A lysine projecting from a helix, with leucine, alanine and methionine side chains nearby, marked the site on a bacterial EthD domain-containing protein against which a nanobody was redesigned. All structures and effects on binding described here were computed, not measured.

Target sequence: MSVRVAVCYGMPEDPAAFDRHYAEVHVPLARAVPGLVDFTWGTLDSLDESPPPYYAIASLYFADEASLKAGLASLEMKAAGKDLRNFATGGVTMFTQNERSVLRP

Starting nanobody: QLQLVESGGGLVQPGGSLRLSCEASGFILSNYATGWYRQAPGKQRELVAFIFKDGDTLYADSVKGRFTISRDNAKNTVYLQMNSLRPEDTAIYYCAAWGFGRSGFLDYWGKGTPVTVSS

Folding the sequences together gives this model.
């Protein structure tokens, strides 16, 4: 069983600038968060022709809820959070999820 | 419009106690996670204590058993009770509130309140 912080980004004013800043500046800040076991991000495509509900989603994975809470309280997480204003012009929605693996119990 | 106001800092002798307060205005503090951080001269800012929206708490190892974080929702205030103070606790103490929600990461800092522990 694993837990994640999900970060959903709305459509930014400048997608190319978003992608550059994310890869070059934000990723180094976010990967410094203590307790991370994985960190993924990517842009979205819809299954139909409608626009996707977000531009990009990032997932920060932790081994358990205690590790997730310690990561959330860290100064590294605050630094990553402060950086959001530098690129996330389309807004940010965040939540946690407790993932239950179906294929790898 | 939105503010965090710290109070309760001061000069105290080793072994003494202080209670820091952090009152929020312009937003409901219990809707956000809240923490106390400190920065000693020449050192990096560090986490001291943190209280999550569900009431769960987290403490730095250096303050466990001596400091207690609590929240009074009616007063929109978070407290840090600091007991058995040591010279090593001397720092500027900052209150911070932030949250993860539909409007994203909200990051708010107080201006800090100085605490000096000295004989």
């Amino acid at each position: 069983m694993s837990v994640r912080v999900a970060v959903c980004y709305g459509m930014p004013e400048d997608p190319a600038a978003f992608d550059r800043h994310y890869a070059e500046v934000h990723v180094p800040l976010a990967r410094a968060v203590p307790g991370l076991v994985d960190f993924t991000w990517g842009t979205l495509d819809s299954l139909d022709e409608s626009p996707p509900p977000y531009y990009a989603i990032a997932s920060l994975y932790f081994a358990d809820e205690a590790s997730l809470k310690a990561g959330l309280a860290s100064l590294e997480m605050k630094a990553a959070g402060k950086d959001l204003r530098n690129f996330a012009t389309g807004g940010v929605t965040m939540f946690t999820q407790n993932e239950r693996s179906v294929l790898r119990p | 419009q939105l503010q965090l106001v710290e109070s309760g800092g001061g000069l105290v002798q080793p072994g003494g106690s202080l209670r820091l307060s952090c009152e929020a205005s312009g937003f409901i503090l219990s809707n956000y996670a809240t923490g106390w951080y400190r920065q000693a001269p020449g050192k990096q800012r560090e986490l001291v204590a943190f209280i999550f929206k569900d009431g769960d708490t987290l403490y730095a190892d250096s303050v466990k058993g001596r400091f207690t974080i609590s929240r009074d929702n009616a007063k929109n205030t978070v407290y840090l009770q600091m007991n058995s103070l040591r010279p090593e606790d001397t720092a500027i103490y900052y209150c911070a509130a932030w949250g993860f929600g539909r409007s994203g990461f909200l990051d708010y800092w107080g201006k800090g309140t100085p605490v000096t522990v000295s004989s």

Numbering runs sequentially along each chain, not by an antibody scheme. That target lysine, Lys78, initially met the binder's framework residues Tyr37 and Trp109 and its CDR3 residues Trp98, Phe105 and Asp107. CDR3 also reached the target strand from Val92 to Met94, while CDR2 faced the helical stretch from Glu65 to Ala73.

The first candidate, W98Q in CDR3, was predicted to be highly beneficial. Tryptophan had rested against target Lys78, whereas the smaller glutamine hydrogen-bonded to that lysine and to the backbone of target Leu72. An amide can both donate and accept hydrogen bonds, which probably suited these partners. This candidate became the parent sequence.

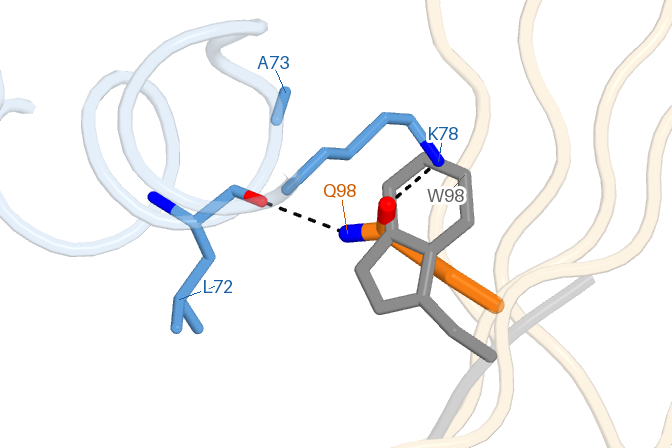
W98Q beside target Leu72, Ala73 and Lys78, with the old side chain gray, the new one orange and target residues blue. The close-ups each come from a single predicted structure, whose polar contacts are dashed; the discussion ignores those that don't recur across predictions.

The D107Q form was expected to bind far worse than the parent sequence. Asp107 in CDR3 had lain against target Lys78 and formed a salt bridge with it. The candidate could not be placed reliably, but loss of the negative charge was a plausible cause.

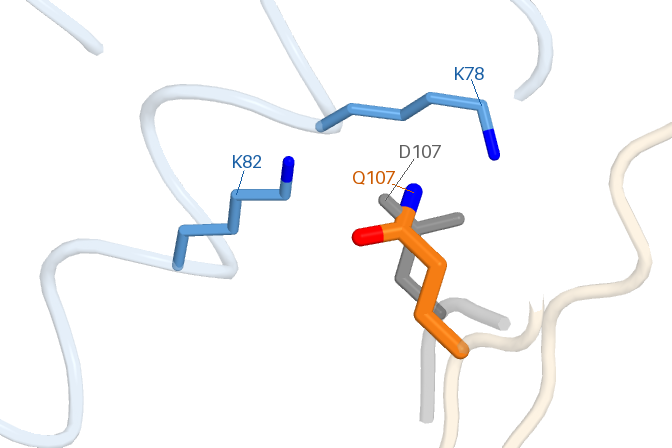
D107Q laid onto the parent pose, with target Lys78 and Lys82.

With R102Y and F105S in CDR3, predicted affinity fell sharply. Arg102 had only grazed target Val92 and Thr93, while Phe105 had covered target Lys78, Gly81 and Lys82. No dependable complex emerged. Serine could hardly replace a ring's packing surface, although neither swap was tested alone.

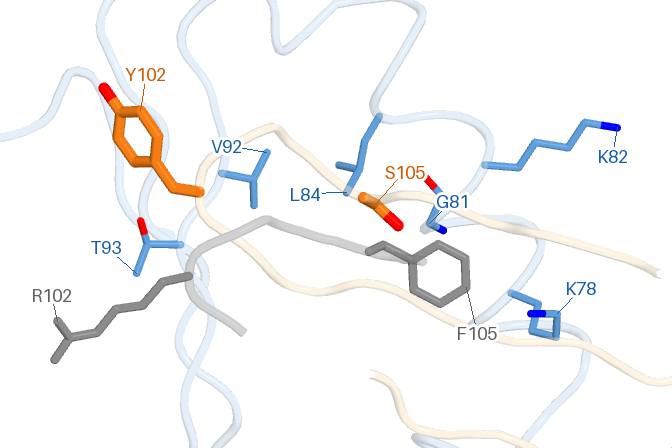
R102Y and F105S with target Lys78, Gly81, Lys82, Val92 and Thr93.

The CDR2 pair F50I and F52Q was flagged as probably much looser than the parent sequence. The two rings had leaned on target Ala73 and Lys69, respectively. Removing both may have stripped too much packing from that helix, though the new arrangement remained uncertain.

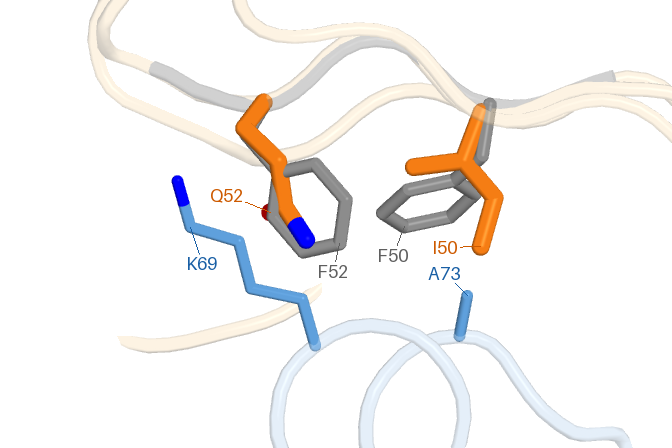
F50I and F52Q laid onto the parent pose, with target Lys69 and Ala73.

For F105Y with D107G, the computed verdict was strongly detrimental. One swap added a hydroxyl to the ring lying on target Lys78, Gly81 and Lys82, and the other deleted the carboxylate paired with Lys78. No trustworthy geometry resulted, and their effects could not be separated.

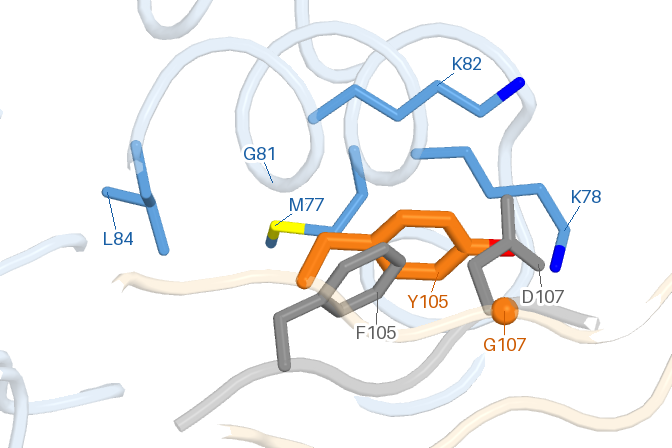
F105Y and D107G laid onto the parent pose, with target Lys78, Gly81 and Lys82.

The R102S form performed worse than the parent sequence in the prediction. Arginine's glancing contact gave way to a backbone hydrogen bond with target Val92. However, binder Gln98 lost its bond to target Lys78, and binder Phe100 left target Leu72 and Met77. The local gain apparently did not repay these losses.

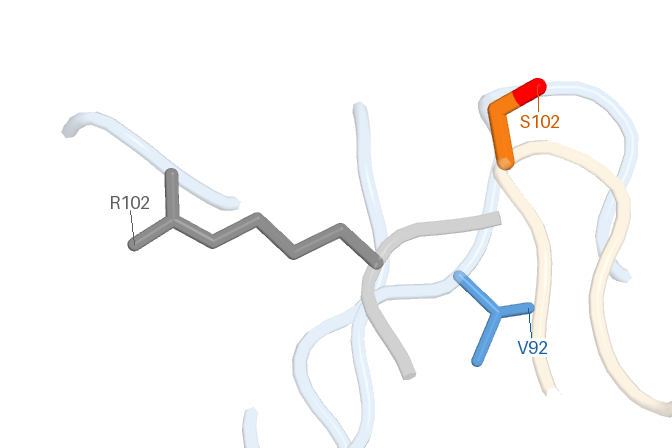
R102S near target Val92, with the old binder laid onto the new pose.

D107Y greatly decreased the modelled affinity and left the binding orientation unresolved. Tyrosine offered more surface than aspartate, but a bulky neutral ring presumably could not replace the salt bridge to target Lys78.

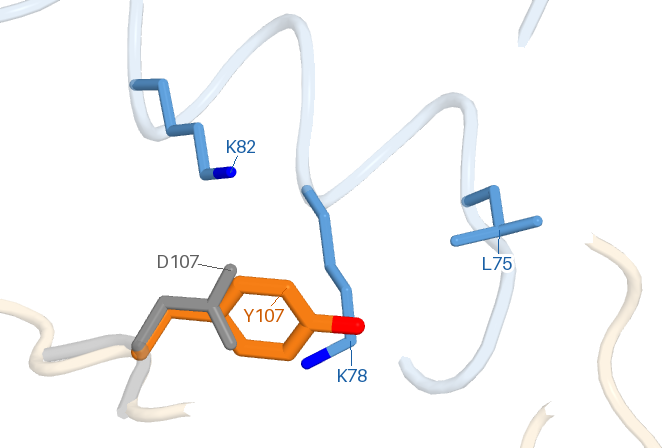
D107Y laid onto the parent pose, with target Leu75, Lys78 and Lys82.

F100N in CDR3 was predicted to bind far more loosely. Phenylalanine had nestled among target Leu72, Met77 and Met94. Asparagine reached only Met94, adding a hydrogen bond to its backbone, and binder Gln98 lost its bond to target Lys78. This greasy patch seemed to need a large nonpolar partner.

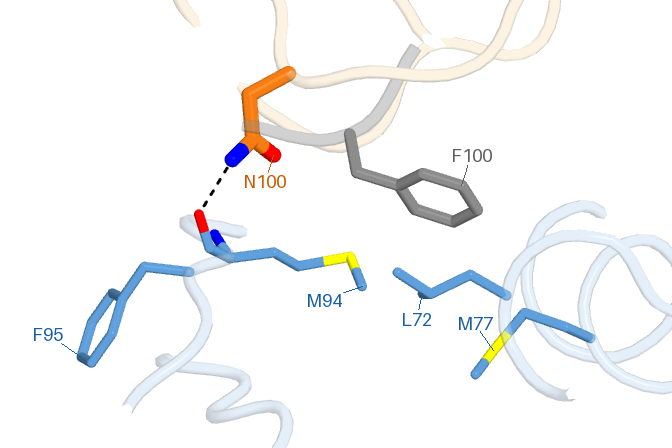
F100N with target Leu72, Met77, Met94 and Phe95.

The calculation judged D54Y in CDR2 highly detrimental. Asp54 had formed a salt bridge with target Lys69, and the tyrosine candidate found no convincing fit. Lost charge, added bulk or both could have been responsible.

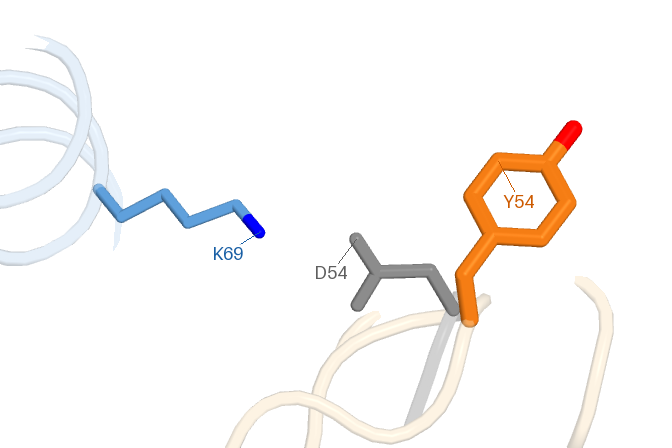
D54Y laid onto the parent pose, with target Lys69.

The candidate combining I28T and T34A in CDR1 was expected to bind better than the parent sequence. Neither position touched the target consistently, before or after. The only new feature, binder Asp54 approaching the like-charged target Glu65, did not explain the gain. Both swaps joined W98Q in the parent sequence.

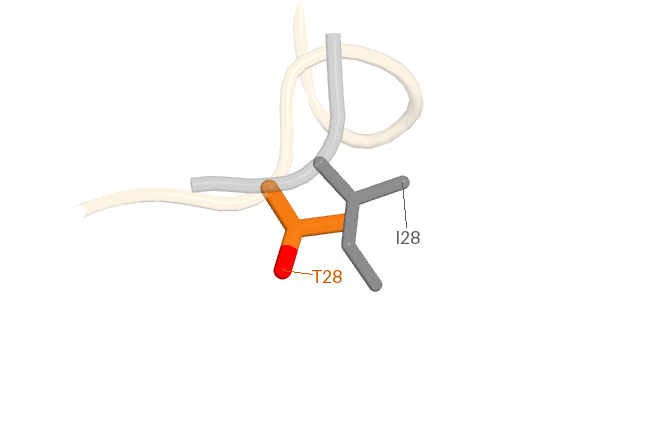
I28T, with no target residue close enough to be drawn.

With D56F and F100S, computed affinity dropped steeply. Asp56 in CDR2 had paired with target Lys69, despite lying near target Glu65, and Phe100 had covered the target's leucine and methionine patch. The complex could not be modelled with confidence, and either loss might have mattered.

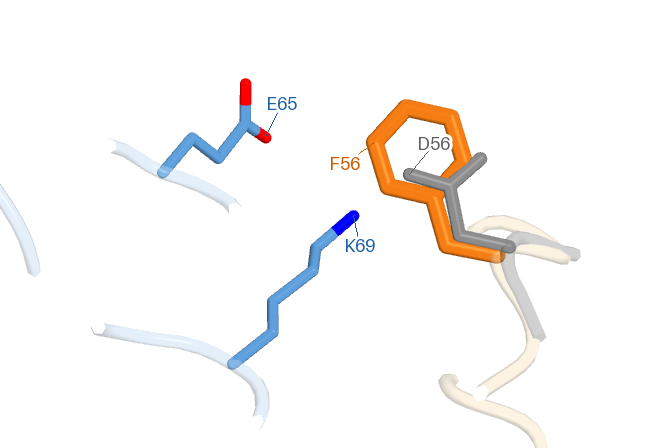
D56F laid onto the parent pose, with target Glu65 and Lys69.

G101T in CDR3 was flagged as probably indistinguishable from the parent sequence and was not kept. Glycine had made a backbone hydrogen bond with target Met94, whereas threonine merely brushed target Val92, to which binder Gly104 lost its bond. New packing by binder Gln98 and Phe105 on target Lys78 and Lys82 may have compensated.

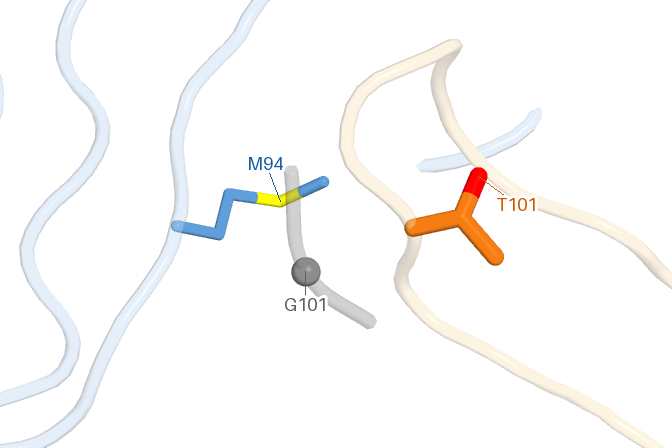
G101T beside target Met94.

D107H was predicted to be severely detrimental, and no reliable placement was found. Histidine, like glutamine and tyrosine, could not offer target Lys78 a negative charge. Three different replacements thus pointed to the salt bridge as aspartate's likely contribution.

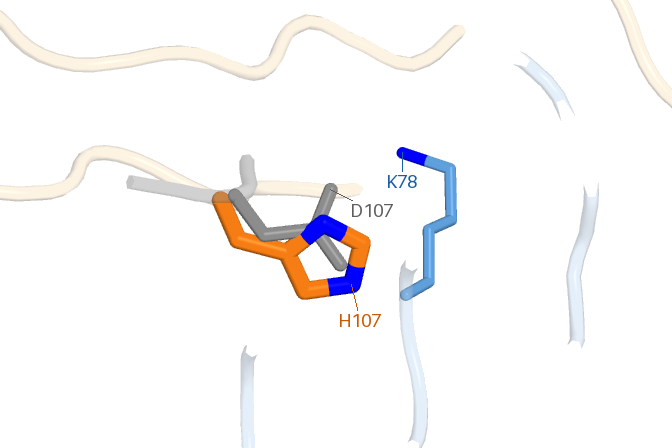
D107H laid onto the parent pose, with target Lys78.

The form carrying G101R and R102Y fared far worse than the parent sequence in the model. Position 101 gave up its backbone bond to target Met94 for a light touch on Val92, while Tyr102 bonded to the Val92 backbone. Binder Gln98 lost its bond to target Lys78 and binder Phe100 left target Met77, suggesting that the loop had shifted.

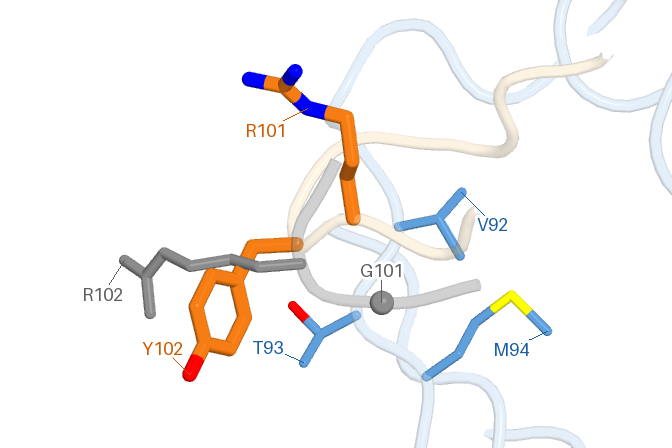
G101R and R102Y with target Val92, Thr93 and Met94.

F52Y decreased the predicted affinity. Tyrosine preserved the ring's contact with target Lys69 and added a hydrogen bond to its backbone. Yet binder Gln98 and Phe100 again lost their links to target Lys78 and Met77, so a new bond in CDR2 appeared to come at the expense of CDR3.

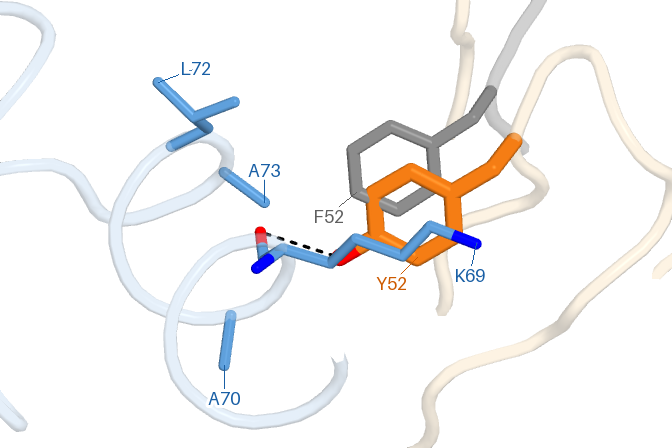
F52Y with target Lys69, Ala70, Leu72 and Ala73.

F50M with F52Y was computed to bind much more loosely, with no settled orientation. The original rings had contacted target Ala73 and Lys69. Because F52Y alone had cost less, flexible methionine was probably a poor substitute for Phe50, at least alongside Tyr52.

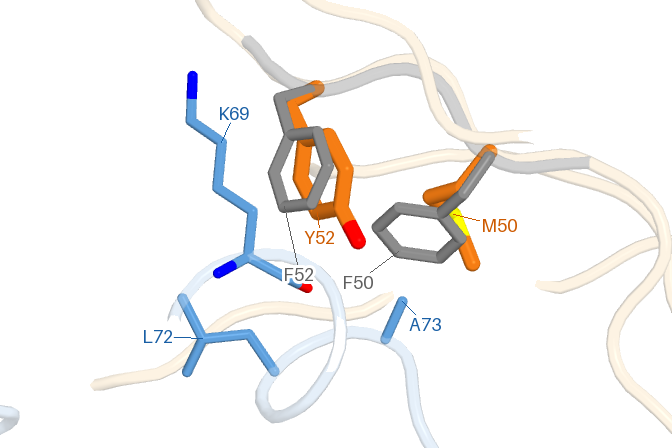
F50M and F52Y laid onto the parent pose, with target Lys69, Leu72 and Ala73.

For F52D with D56T, the predicted effect was heavily detrimental. The positions traded roles at target Lys69: Asp52 now formed a salt bridge, while Thr56 supplied packing and a hydrogen bond. Despite fresh packing by binder Leu47 and Phe105, binder Gln98, Phe100 and Gly101 lost their respective links to target Lys78, Met77 and Met94. Satisfying Lys69 was apparently not enough.

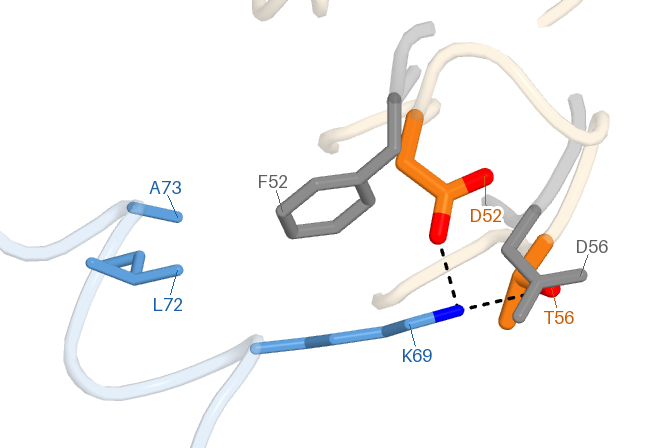
F52D and D56T with target Lys69, Leu72 and Ala73.

The G99R form was expected to outperform the parent sequence and was carried forward. Neither residue at this CDR3 position made a lasting target contact, so the contacts offered no explanation. Replacing a flexible glycine may have steadied the loop.

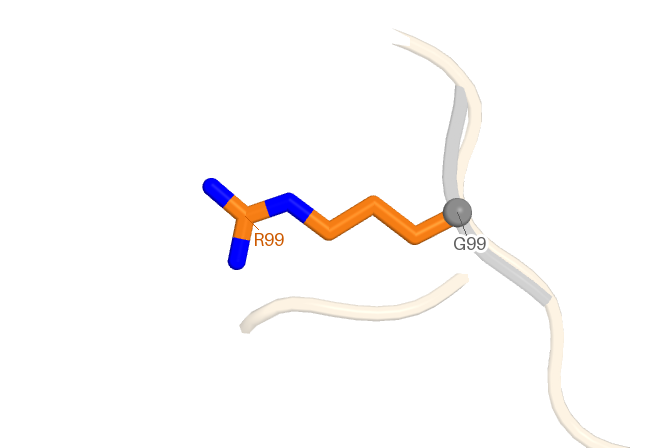
G99R, with no target residue close enough to be drawn.

With the reversion Q98W, modelled affinity fell far below that of the parent sequence. Tryptophan kept a hydrogen bond to the backbone of target Leu72 and pressed against Leu72, Ala73 and Lys78. However, the hydrogen bond to Lys78 disappeared, as did binder Tyr37's packing on it. A compact polar partner again seemed to suit this lysine better.

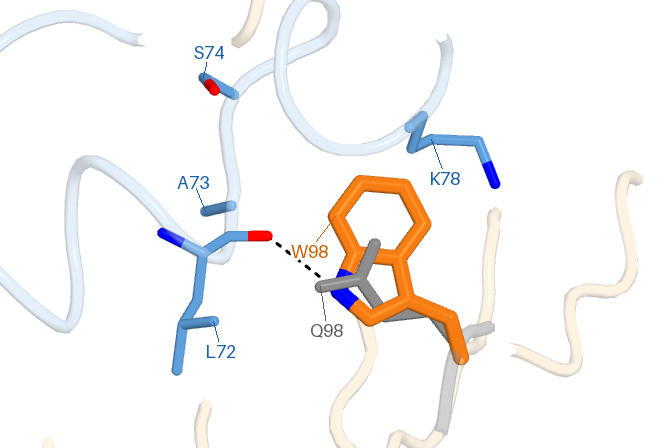
Q98W with target Leu72, Ala73, Ser74 and Lys78.

The best design carried I28T, T34A, W98Q and G99R, and was predicted to bind far better than the starting nanobody, through a confidently modelled interface.

Final sequence: QLQLVESGGGLVQPGGSLRLSCEASGFTLSNYAAGWYRQAPGKQRELVAFIFKDGDTLYADSVKGRFTISRDNAKNTVYLQMNSLRPEDTAIYYCAAQRFGRSGFLDYWGKGTPVTVSS

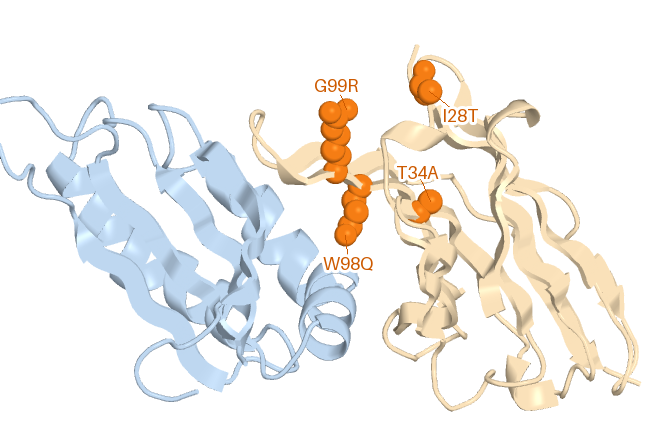
The final complex, with the target pale blue, the binder pale orange and the side chains changed from the start as orange spheres.

Overall, the predictions favored a binder that gave target Lys78 an amide at position 98 and a carboxylate at 107, with binder Tyr37, Phe105 and Trp109 packed around it. They favored a large hydrophobic ring at 100 for target Leu72, Met77 and Met94. In CDR2 they preferred phenylalanines at 50 and 52, and aspartates at 54 and 56 facing target Lys69, although 50 and 56 were changed only in pairs. Away from direct contact, they favored Arg99 and the combination of Thr28 and Ala34. The changes to avoid were tryptophan at 98, loss of charge at 107, small polar residues at 100, and swaps that gained a local hydrogen bond while loosening CDR3's modelled hold on target Lys78 and Met77.